User: What surface of the target does this antibody Fv cover? The target is a Thoeris anti-defense 2-like domain-containing protein from the Parcubacteria group.

Target: MKKNLSQSPVPPKKESNKIVTNLSFPNAIQAIINGKKVRRVEWSSLKEYGLLKDNFLMIHRNGKFHTWIVSEGDLLAIDWVIVN

Starting Fv: VH: QVQLPESGPRLVKPSETLSLTCSVSGESTSNTNSIWTWIRQHPGKGLEWIGNINLPPLTQYSPSLKTRLTISIDTSKNQFYLRLNSATAADTAVYYCARLRVDLDSDPIIFLGLDVWGQGTTVTVSS VL: DIVMTQSPLSLPVTPGEPASISCRSSQSLVNSDGVNELDWYLQKPGQSPQLLIYLASNRFSGVPDRFSGSGSGTYFTLKISRVEAEDVGVYYCMQSYGDELTFGQGTKVEIK

Predicted structure:
């Protein structure tokens, strides 16, 4: 008989009908302004994402927050997703 | 109550593909607060992380397995999968699927543990 | 990559006595919010692993209060205040700070 492990202190479940993919960079920036985290599908780490933090455009990378210096590849990408 | 039974062939010949299925019940694999995980355990050894998947899909792979490894998900069947190409005897292990809880709204994003595990399936790679 | 080293690898115990297991990481597991991203798991004989402690010190639901976790940065400890026969098995720490998940090599706790 298996213990019920669903009682952990995690946020309430969120169903997938809010998954937003295939965004252009302008739409990803709008999501950031709306308080969301964004990333490209091609990035290999779930802990790599862009956001608005303390009114600055920031990227979380390698365990730290950095000012996000947006590359030409990022500007032209169409594989942006909203993380949260 | 969430359950994660593993299934697939118990014997794999060398050079063939090791393929496993994790069937998820009690929760939708579309849940964005959950990351679906493969872990293995070689005979008499400790736990080794293989990789993760969550939607849309986003995958992370152990660097040691990355060149041979594919993890995929089918939300309509509520299943996620492990494929490990070019199997060798070194891939003989018990394979577990597990749920990794995540808080996507925290800054930084944090993982809250592997809180549900399958019962494990033994896969032997031999001729 | 982050290397996790457990000590001791084998821990014979007498029921009723305390036990202590340590875990060291090759780099700090403290995130920018001050959270230590280290878990503890128990694998009882013949069973799948189970979560005991998450984020260094939080006891998972249903885990007895004789289990406690502590530590910060690169050094972490799991303590069992009074070992019971059902506590035998292999204990693993795991880091979730990096891009990979990495387990320690395990500590086998057994009745002497």
């Amino acid at each position: 008989m298996k213990k019920n492990l669903s009682q952990s202190p995690v946020p309430p479940k969120k169903e997938s009908n809010k998954i937003v993919t295939n965004l252009s960079f302008p739409n990803a920036i709008q999501a950031i302004i709306n308080g969301k985290k964004v990333r490209r599908v091609e990035w290999s780490s779930l802990k790599e994402y862009g956001l608005l933090k303390d009114n600055f455009l920031m990227i979380h990378r390698n365990g730290k927050f950095h000012t996000w210096i947006v590359s030409e590849g990022d500007l032209l990408a169409i594989d942006w997703v909203i993380v949260n | 109550q969430v359950q994660l039974p593993e299934s697939g062939p118990r014997l794999v010949k060398p050079s063939e593909t090791l393929s496993l299925t994790c069937s998820v019940s009690g929760e939708s694999t579309s849940n964005t607060n959950s990351i679906w995980t493969w872990i293995r355990q070689h005979p008499g050894k400790g736990l080794e992380w293989i990789g993760n998947i969550n939607l849309p899909p986003l995958t992370q792979y152990s660097p040691s397995l990355k060149t041979r490894l594919t993890i995929s998900i089918d939300t309509s069947k509520n299943q996620f999968y492990l494929r490990l190409n070019s199997a060798t005897a070194a891939d003989t292990a018990v394979y577990y699927c597990a749920r990794l809880r995540v808080d996507l709204d925290s800054d930084p994003i944090i993982f809250l543990g592997l809180d549900v595990w399958g019962q494990g399936t033994t896969v032997t790679v031999s001729s | 990559d982050i290397v996790m080293t457990q000590s001791p690898l084998s821990l014979p115990v007498t029921p009723g006595e305390p036990a202590s297991i340590s875990c060291r990481s090759s780099q700090s597991l403290v995130n920018s919010d001050g959270v230590n991203e280290l878990d503890w798991y128990l694998q009882k004989p013949g069973q799948s692993p189970q979560l005991l402690i998450y984020l260094a010190s939080n006891r998972f639901s249903g885990v007895p209060d004789r289990f406690s976790g502590s530590g910060s940065g690169t050094y972490f400890t799991l303590k069992i205040s009074r070992v019971e026969a059902e506590d035998v098995g292999v204990y693993y720490c795991m880091q979730s700070y990096g891009d990979e998940l990495t387990f320690g090599q395990g500590t086998k706790v057994e009745i002497k």

Reply: It covers a loop from S44 to K47, nearby strand residues including R39, Y49, F65 and V81, the lysine K37, and parts of both chain ends. Antibody numbering is sequential along each chain. All structures and binding effects here are computed by structure prediction, not measured.

User: What happens with heavy-chain L55S, R99N, R101L and F111P? L55 rests on target I19, F111 on L46 and K47, and the arginines graze the N-terminal stretch.

Reply: Predicted binding is reduced. L101 meets target P11 and P111 keeps K47, but S55 and N99 have no steady partner. Losing the hydrophobic contact with I19 may contribute, though four changes share the result.

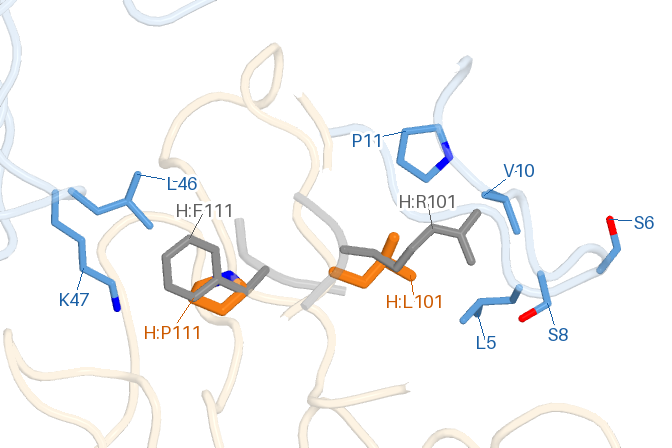
Heavy-chain R101L and F111P near target P11, L46 and K47, with old side chains gray, new ones orange and target residues blue. Throughout, dashed lines are the polar contacts of just the one model drawn; the text counts only contacts that most of the models share.

User: How about heavy-chain S28A, T59V and D107W with light-chain S96T? S28 and T59 skim target E15 and S44, D107 forms a salt bridge with K37, and S96 hydrogen-bonds to K47 through its backbone.

Reply: This mutant is predicted to bind far worse, and the model cannot place it reliably. Replacing the charged partner of K37 with a bulky indole is a plausible cause.

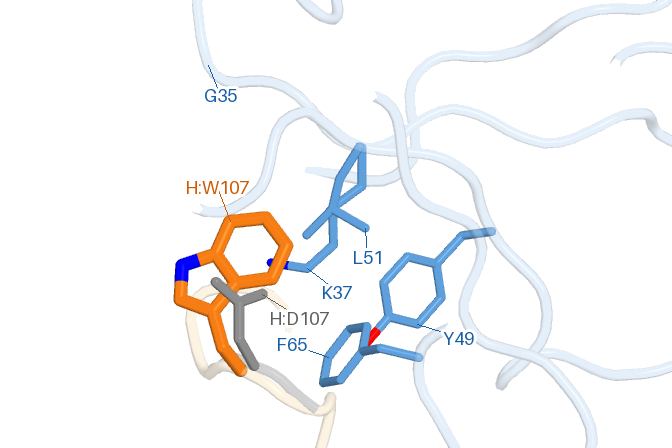
Heavy-chain D107W, overlaid on the parent pose, near target K37, Y49 and F65.

User: And heavy-chain Q60L with F111P? Q60 lightly touches target S44 through L46, while F111 lies against L46 and K47.

Reply: Predicted binding is improved, and this becomes the parent sequence. L60 remains a glancing contact, and P111 keeps only K47. In CDR-H2, P56 trades target T21 for V83, L58 trades V41 for S44, and P57 gains a backbone hydrogen bond to R39. That loop may sit better, but neither change can take the credit alone.

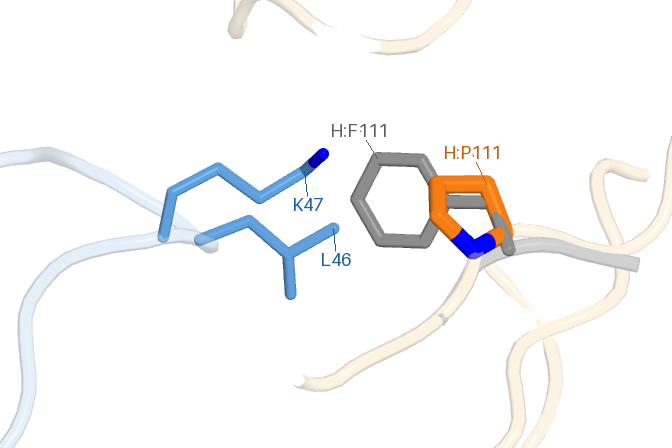
Heavy-chain F111P beside target L46 and K47.

User: What do heavy-chain P56Y and R101T do? P56 contacts target V81 and V83 and makes a backbone hydrogen bond to R39; R101 brushes P12.

Reply: They are expected to hurt. T101 still brushes P12, but Y56 lies on L46, giving up both valines and the hydrogen bond, and heavy-chain L58 loses R39. Tyrosine may be too large for the proline's site.

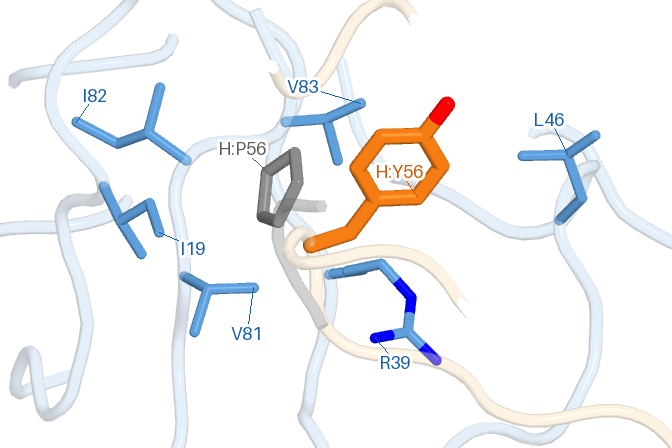
Heavy-chain P56Y among target R39, L46, V81 and V83.

User: Suppose we take heavy-chain P111T and light-chain S32R. These positions lie against target K47 and F65, respectively.

Reply: Predicted affinity is lower. T111 only grazes L46, and R32 scarcely reaches F65. Threonine may loosen a CDR-H3 shape held by proline, and a long, charged arginine may fit poorly on that aromatic patch.

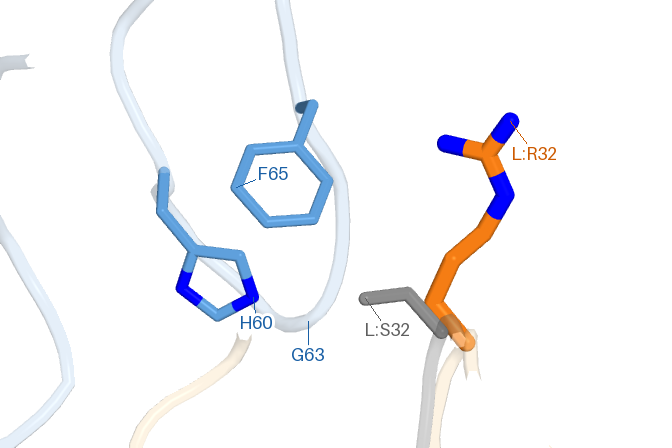
Light-chain S32R near target H60, G63 and F65.

User: What about heavy-chain T29V, S34N and N54M with light-chain S32V? Only S32 has a steady contact, with target F65.

Reply: The combination is predicted to strengthen binding and is carried forward as the parent sequence. V32 sits on F65, a reasonable match of nonpolar surfaces, and M54 just reaches L46. V29 and N34 make no lasting contact, yet their CDR-H1 neighbours do: N31 meets target S16, and T32 hydrogen-bonds to S16 and N17. The changes may reshape that loop, although their separate effects are unknown.

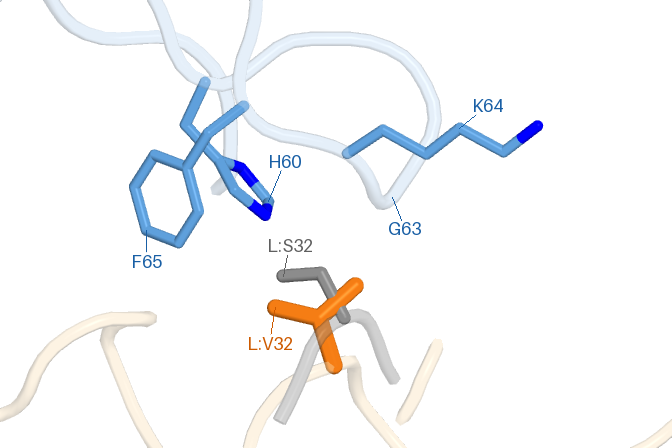
Light-chain S32V near target H60, K64 and F65.

User: How do heavy-chain N33G, M54Y and I109F fare with light-chain Y97R? N33 hydrogen-bonds to the backbone of target K13 and E15, and M54 skims L46. I109 nestles among K37, L46 and Y49, and Y97 makes a backbone hydrogen bond to K47.

Reply: Predicted binding is greatly reduced, with no dependable pose. Phenylalanine could crowd the isoleucine's site, and arginine brings positive charge near K47, but the cause cannot be assigned.

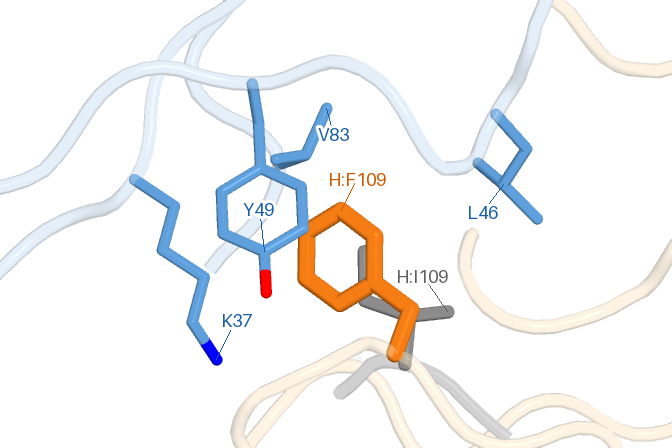
Heavy-chain I109F among target K37, L46 and Y49.

User: And heavy-chain L58I with R101L? L58 now covers target S44 through L46, and R101 hydrogen-bonds to the K13 backbone.

Reply: The pair is predicted to weaken binding. I58 exchanges S45 for R39, and L101 lies on P11 without the hydrogen bond. Heavy-chain D103 gains a salt bridge to K14, but heavy-chain I35 and light-chain D99 both lose contacts with L46. A poorer hold on that loop may outweigh the gain.

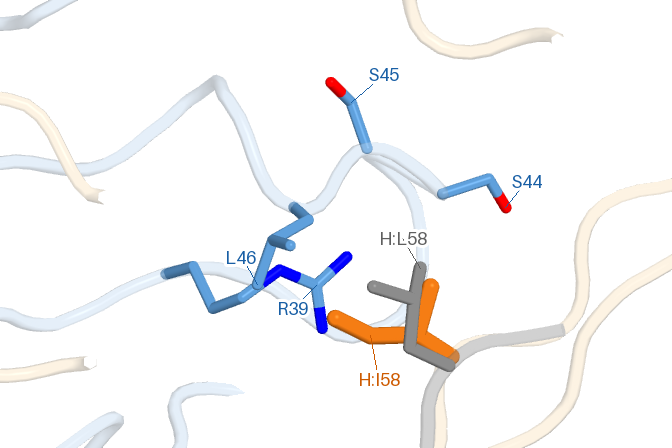
Heavy-chain L58I beside target R39, S44, S45 and L46.

User: What about light-chain G98N and D99Y? G98 grazes target K47, while D99 hydrogen-bonds to S45 and the L46 backbone.

Reply: Predicted affinity is much lower. N98 still grazes K47, and Y99 leans on L46 and K47 without the aspartate's hydrogen bonds. Heavy-chain P111 and light-chain S96 also lose K47. This edge of the loop seems to prefer a small hydrogen-bond acceptor to a large ring.

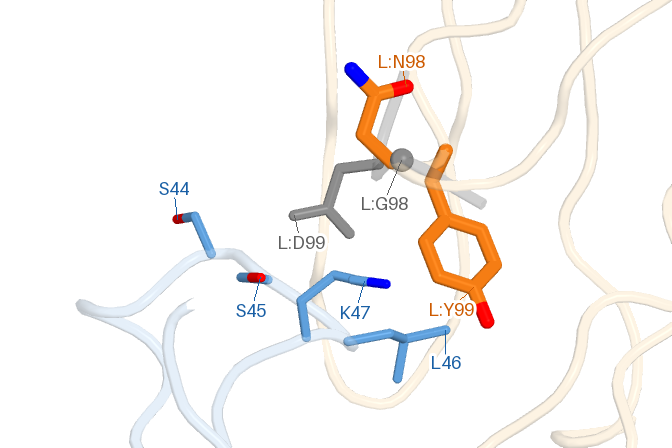
Light-chain D99Y and G98N beside target S44 through K47.

User: How does heavy-chain V102F with light-chain D33I compare? V102 touches target L46, and D33 has no steady partner.

Reply: It is expected to hurt badly. F102 stays on L46 and I33 remains unengaged, while heavy-chain N31 and T32 lose contacts with S16 and N17. The larger ring may shift the Fv, or removing a negative charge may matter against this lysine-rich surface.

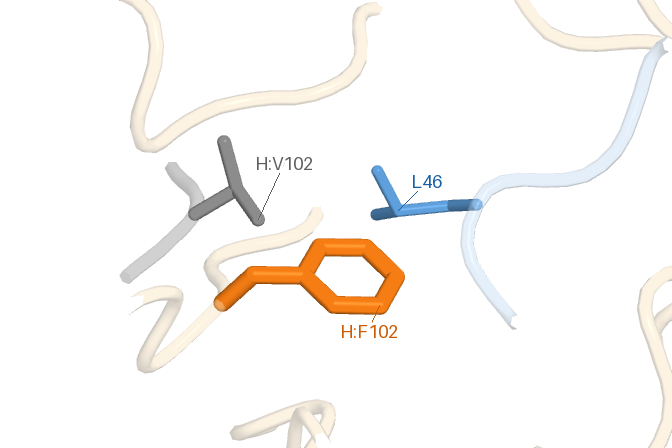
Heavy-chain V102F next to target L46.

User: What happens with heavy-chain L104F and D107W? L104 rests on target V83, with backbone hydrogen bonds to K37 and N84, and D107 pairs with K37.

Reply: The mutant is predicted to bind much worse, and its placement is uncertain. Both mutants containing D107W behave this way, which points to the lost salt bridge or the added bulk, though the change never appears alone.

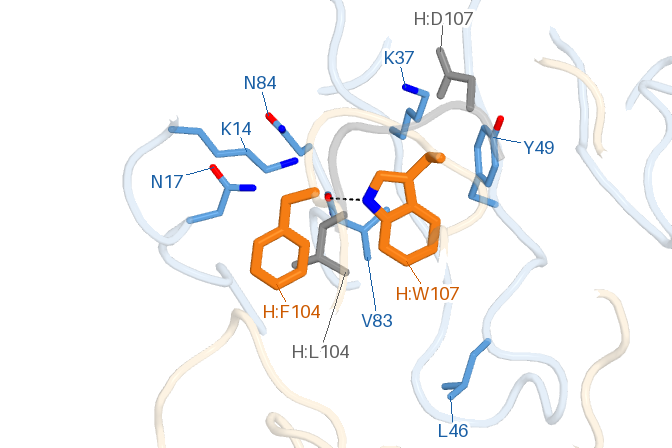
Heavy-chain D107W and L104F near target K37, Y49, V83 and N84.

User: Consider heavy-chain P56V, L104Y and P108V with light-chain G98E. P56 contacts target I19, V81 and R39, and L104 contacts K37, V83 and N84. P108 lies on H60 and F65, and G98 skims K47.

Reply: Predicted binding is reduced. V56 touches V81 and V83 but loses I19 and the R39 hydrogen bond. Y104 keeps its neighbours but not its hydrogen bond to N84, V108 retains only F65, and E98 forms no salt bridge with K47. Removing two prolines may relax useful loop shapes.

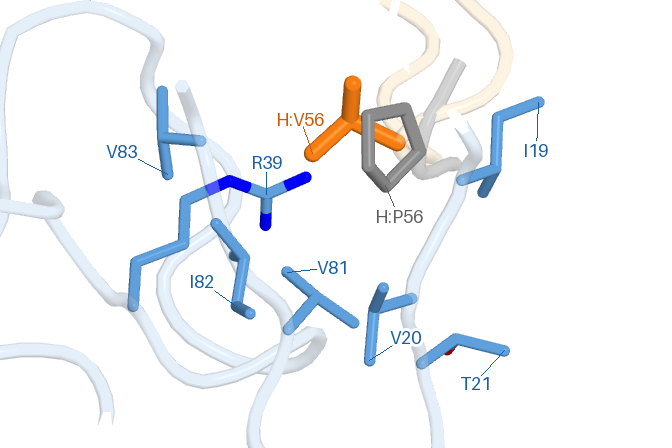
Heavy-chain P56V near target I19, R39, V81 and V83.

User: And light-chain L55R, S96R, Y97R and G98S? L55 has no regular contact, S96 and Y97 make backbone hydrogen bonds to target K47, and G98 brushes it.

Reply: Predicted affinity drops sharply, and no trustworthy pose emerges. The arginines may repel K47 or distort the CDR-L3 backbone that receives it.

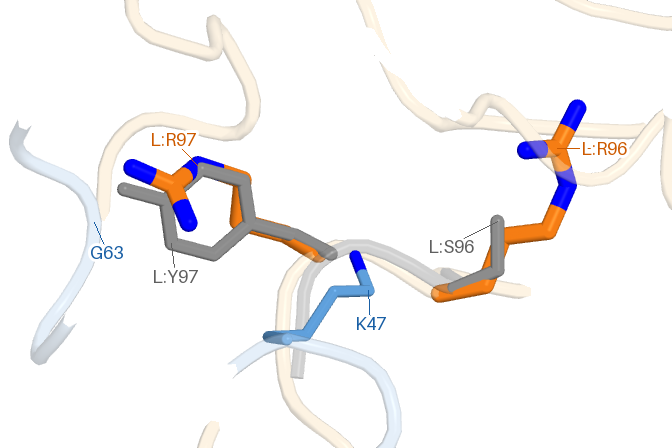
Light-chain Y97R and S96R, overlaid on the parent pose, near target K47 and G63.

User: What about heavy-chain I109L with light-chain G98L? I109 contacts target K37, L46 and Y49, and G98 just reaches K47.

Reply: They are predicted to weaken binding greatly. L109 keeps K37 and Y49 but loses L46, while L98 still only grazes K47. Heavy-chain T32 and N33 lose hydrogen bonds, and L104 leaves V83. Isoleucine's branching may matter, or leucine may fit poorly in CDR-L3; the local contacts hardly explain so large an effect.

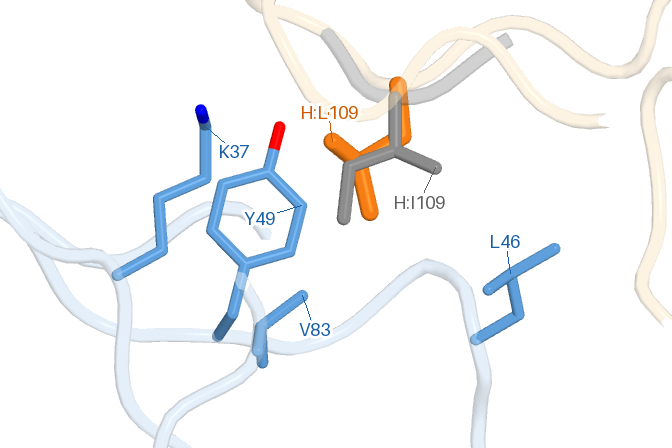
Heavy-chain I109L among target K37, L46, Y49 and V83.

User: How about heavy-chain N33Y with light-chain G98N? N33 hydrogen-bonds to the backbone of target K13 and E15, and G98 skims K47.

Reply: Predicted binding is essentially unchanged, so the parent sequence stays. Y33 packs against and hydrogen-bonds to K14 and N17, apparently replacing one set of contacts with another, and N98 still skims K47. Since G98N is tolerated here, D99Y is the likelier cause of the earlier loss when those two were paired.

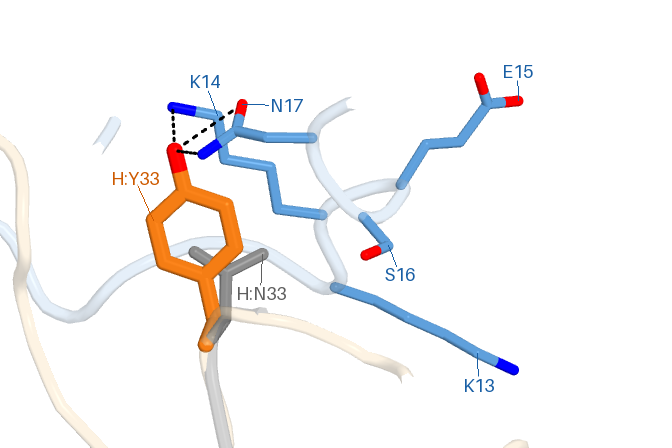
Heavy-chain N33Y beside target K13 through N17.

User: Which design comes out best, and what does this target want?

Reply: The best carries heavy-chain T29V, S34N, N54M, Q60L and F111P with light-chain S32V. It is predicted to bind far better than the start, with a confidently modelled interface.

Final Fv: VH: QVQLPESGPRLVKPSETLSLTCSVSGESVSNTNNIWTWIRQHPGKGLEWIGNIMLPPLTLYSPSLKTRLTISIDTSKNQFYLRLNSATAADTAVYYCARLRVDLDSDPIIPLGLDVWGQGTTVTVSS VL: DIVMTQSPLSLPVTPGEPASISCRSSQSLVNVDGVNELDWYLQKPGQSPQLLIYLASNRFSGVPDRFSGSGSGTYFTLKISRVEAEDVGVYYCMQSYGDELTFGQGTKVEIK

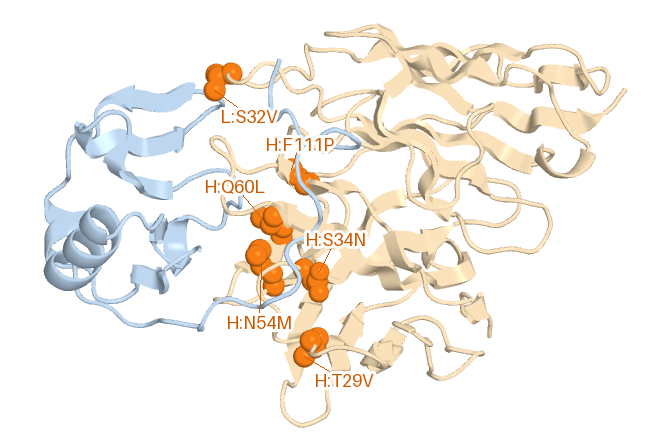
The final complex, with the target pale blue, the binder pale orange and side chains differing from the start as orange spheres.

The predictions favor acidic partners for the target's lysines: heavy-chain D107 for K37, heavy-chain D105 for K13 and light-chain E37 for K47. Light-chain S96 and Y97 also hold K47 through their backbones, while D99 hydrogen-bonds to S45 and L46.

They favor aliphatic side chains around target L46, namely heavy-chain I35, L58, V102 and I109. Heavy-chain L55 and P56 cover I19, L104 covers V83, and P111 rests on K47, while heavy-chain P108 and light-chain V32 cover F65. CDR-H1 supplies hydrogen bonds along K13 to N17, where position 33 accepts asparagine or tyrosine.

The predictions argue against arginines near K47, large rings at heavy-chain 56, 102, 104, 107 and 109 or light-chain 99, and replacing heavy-chain R101 or the interface prolines. Because every mutant combines changes, these single-position preferences remain inferences.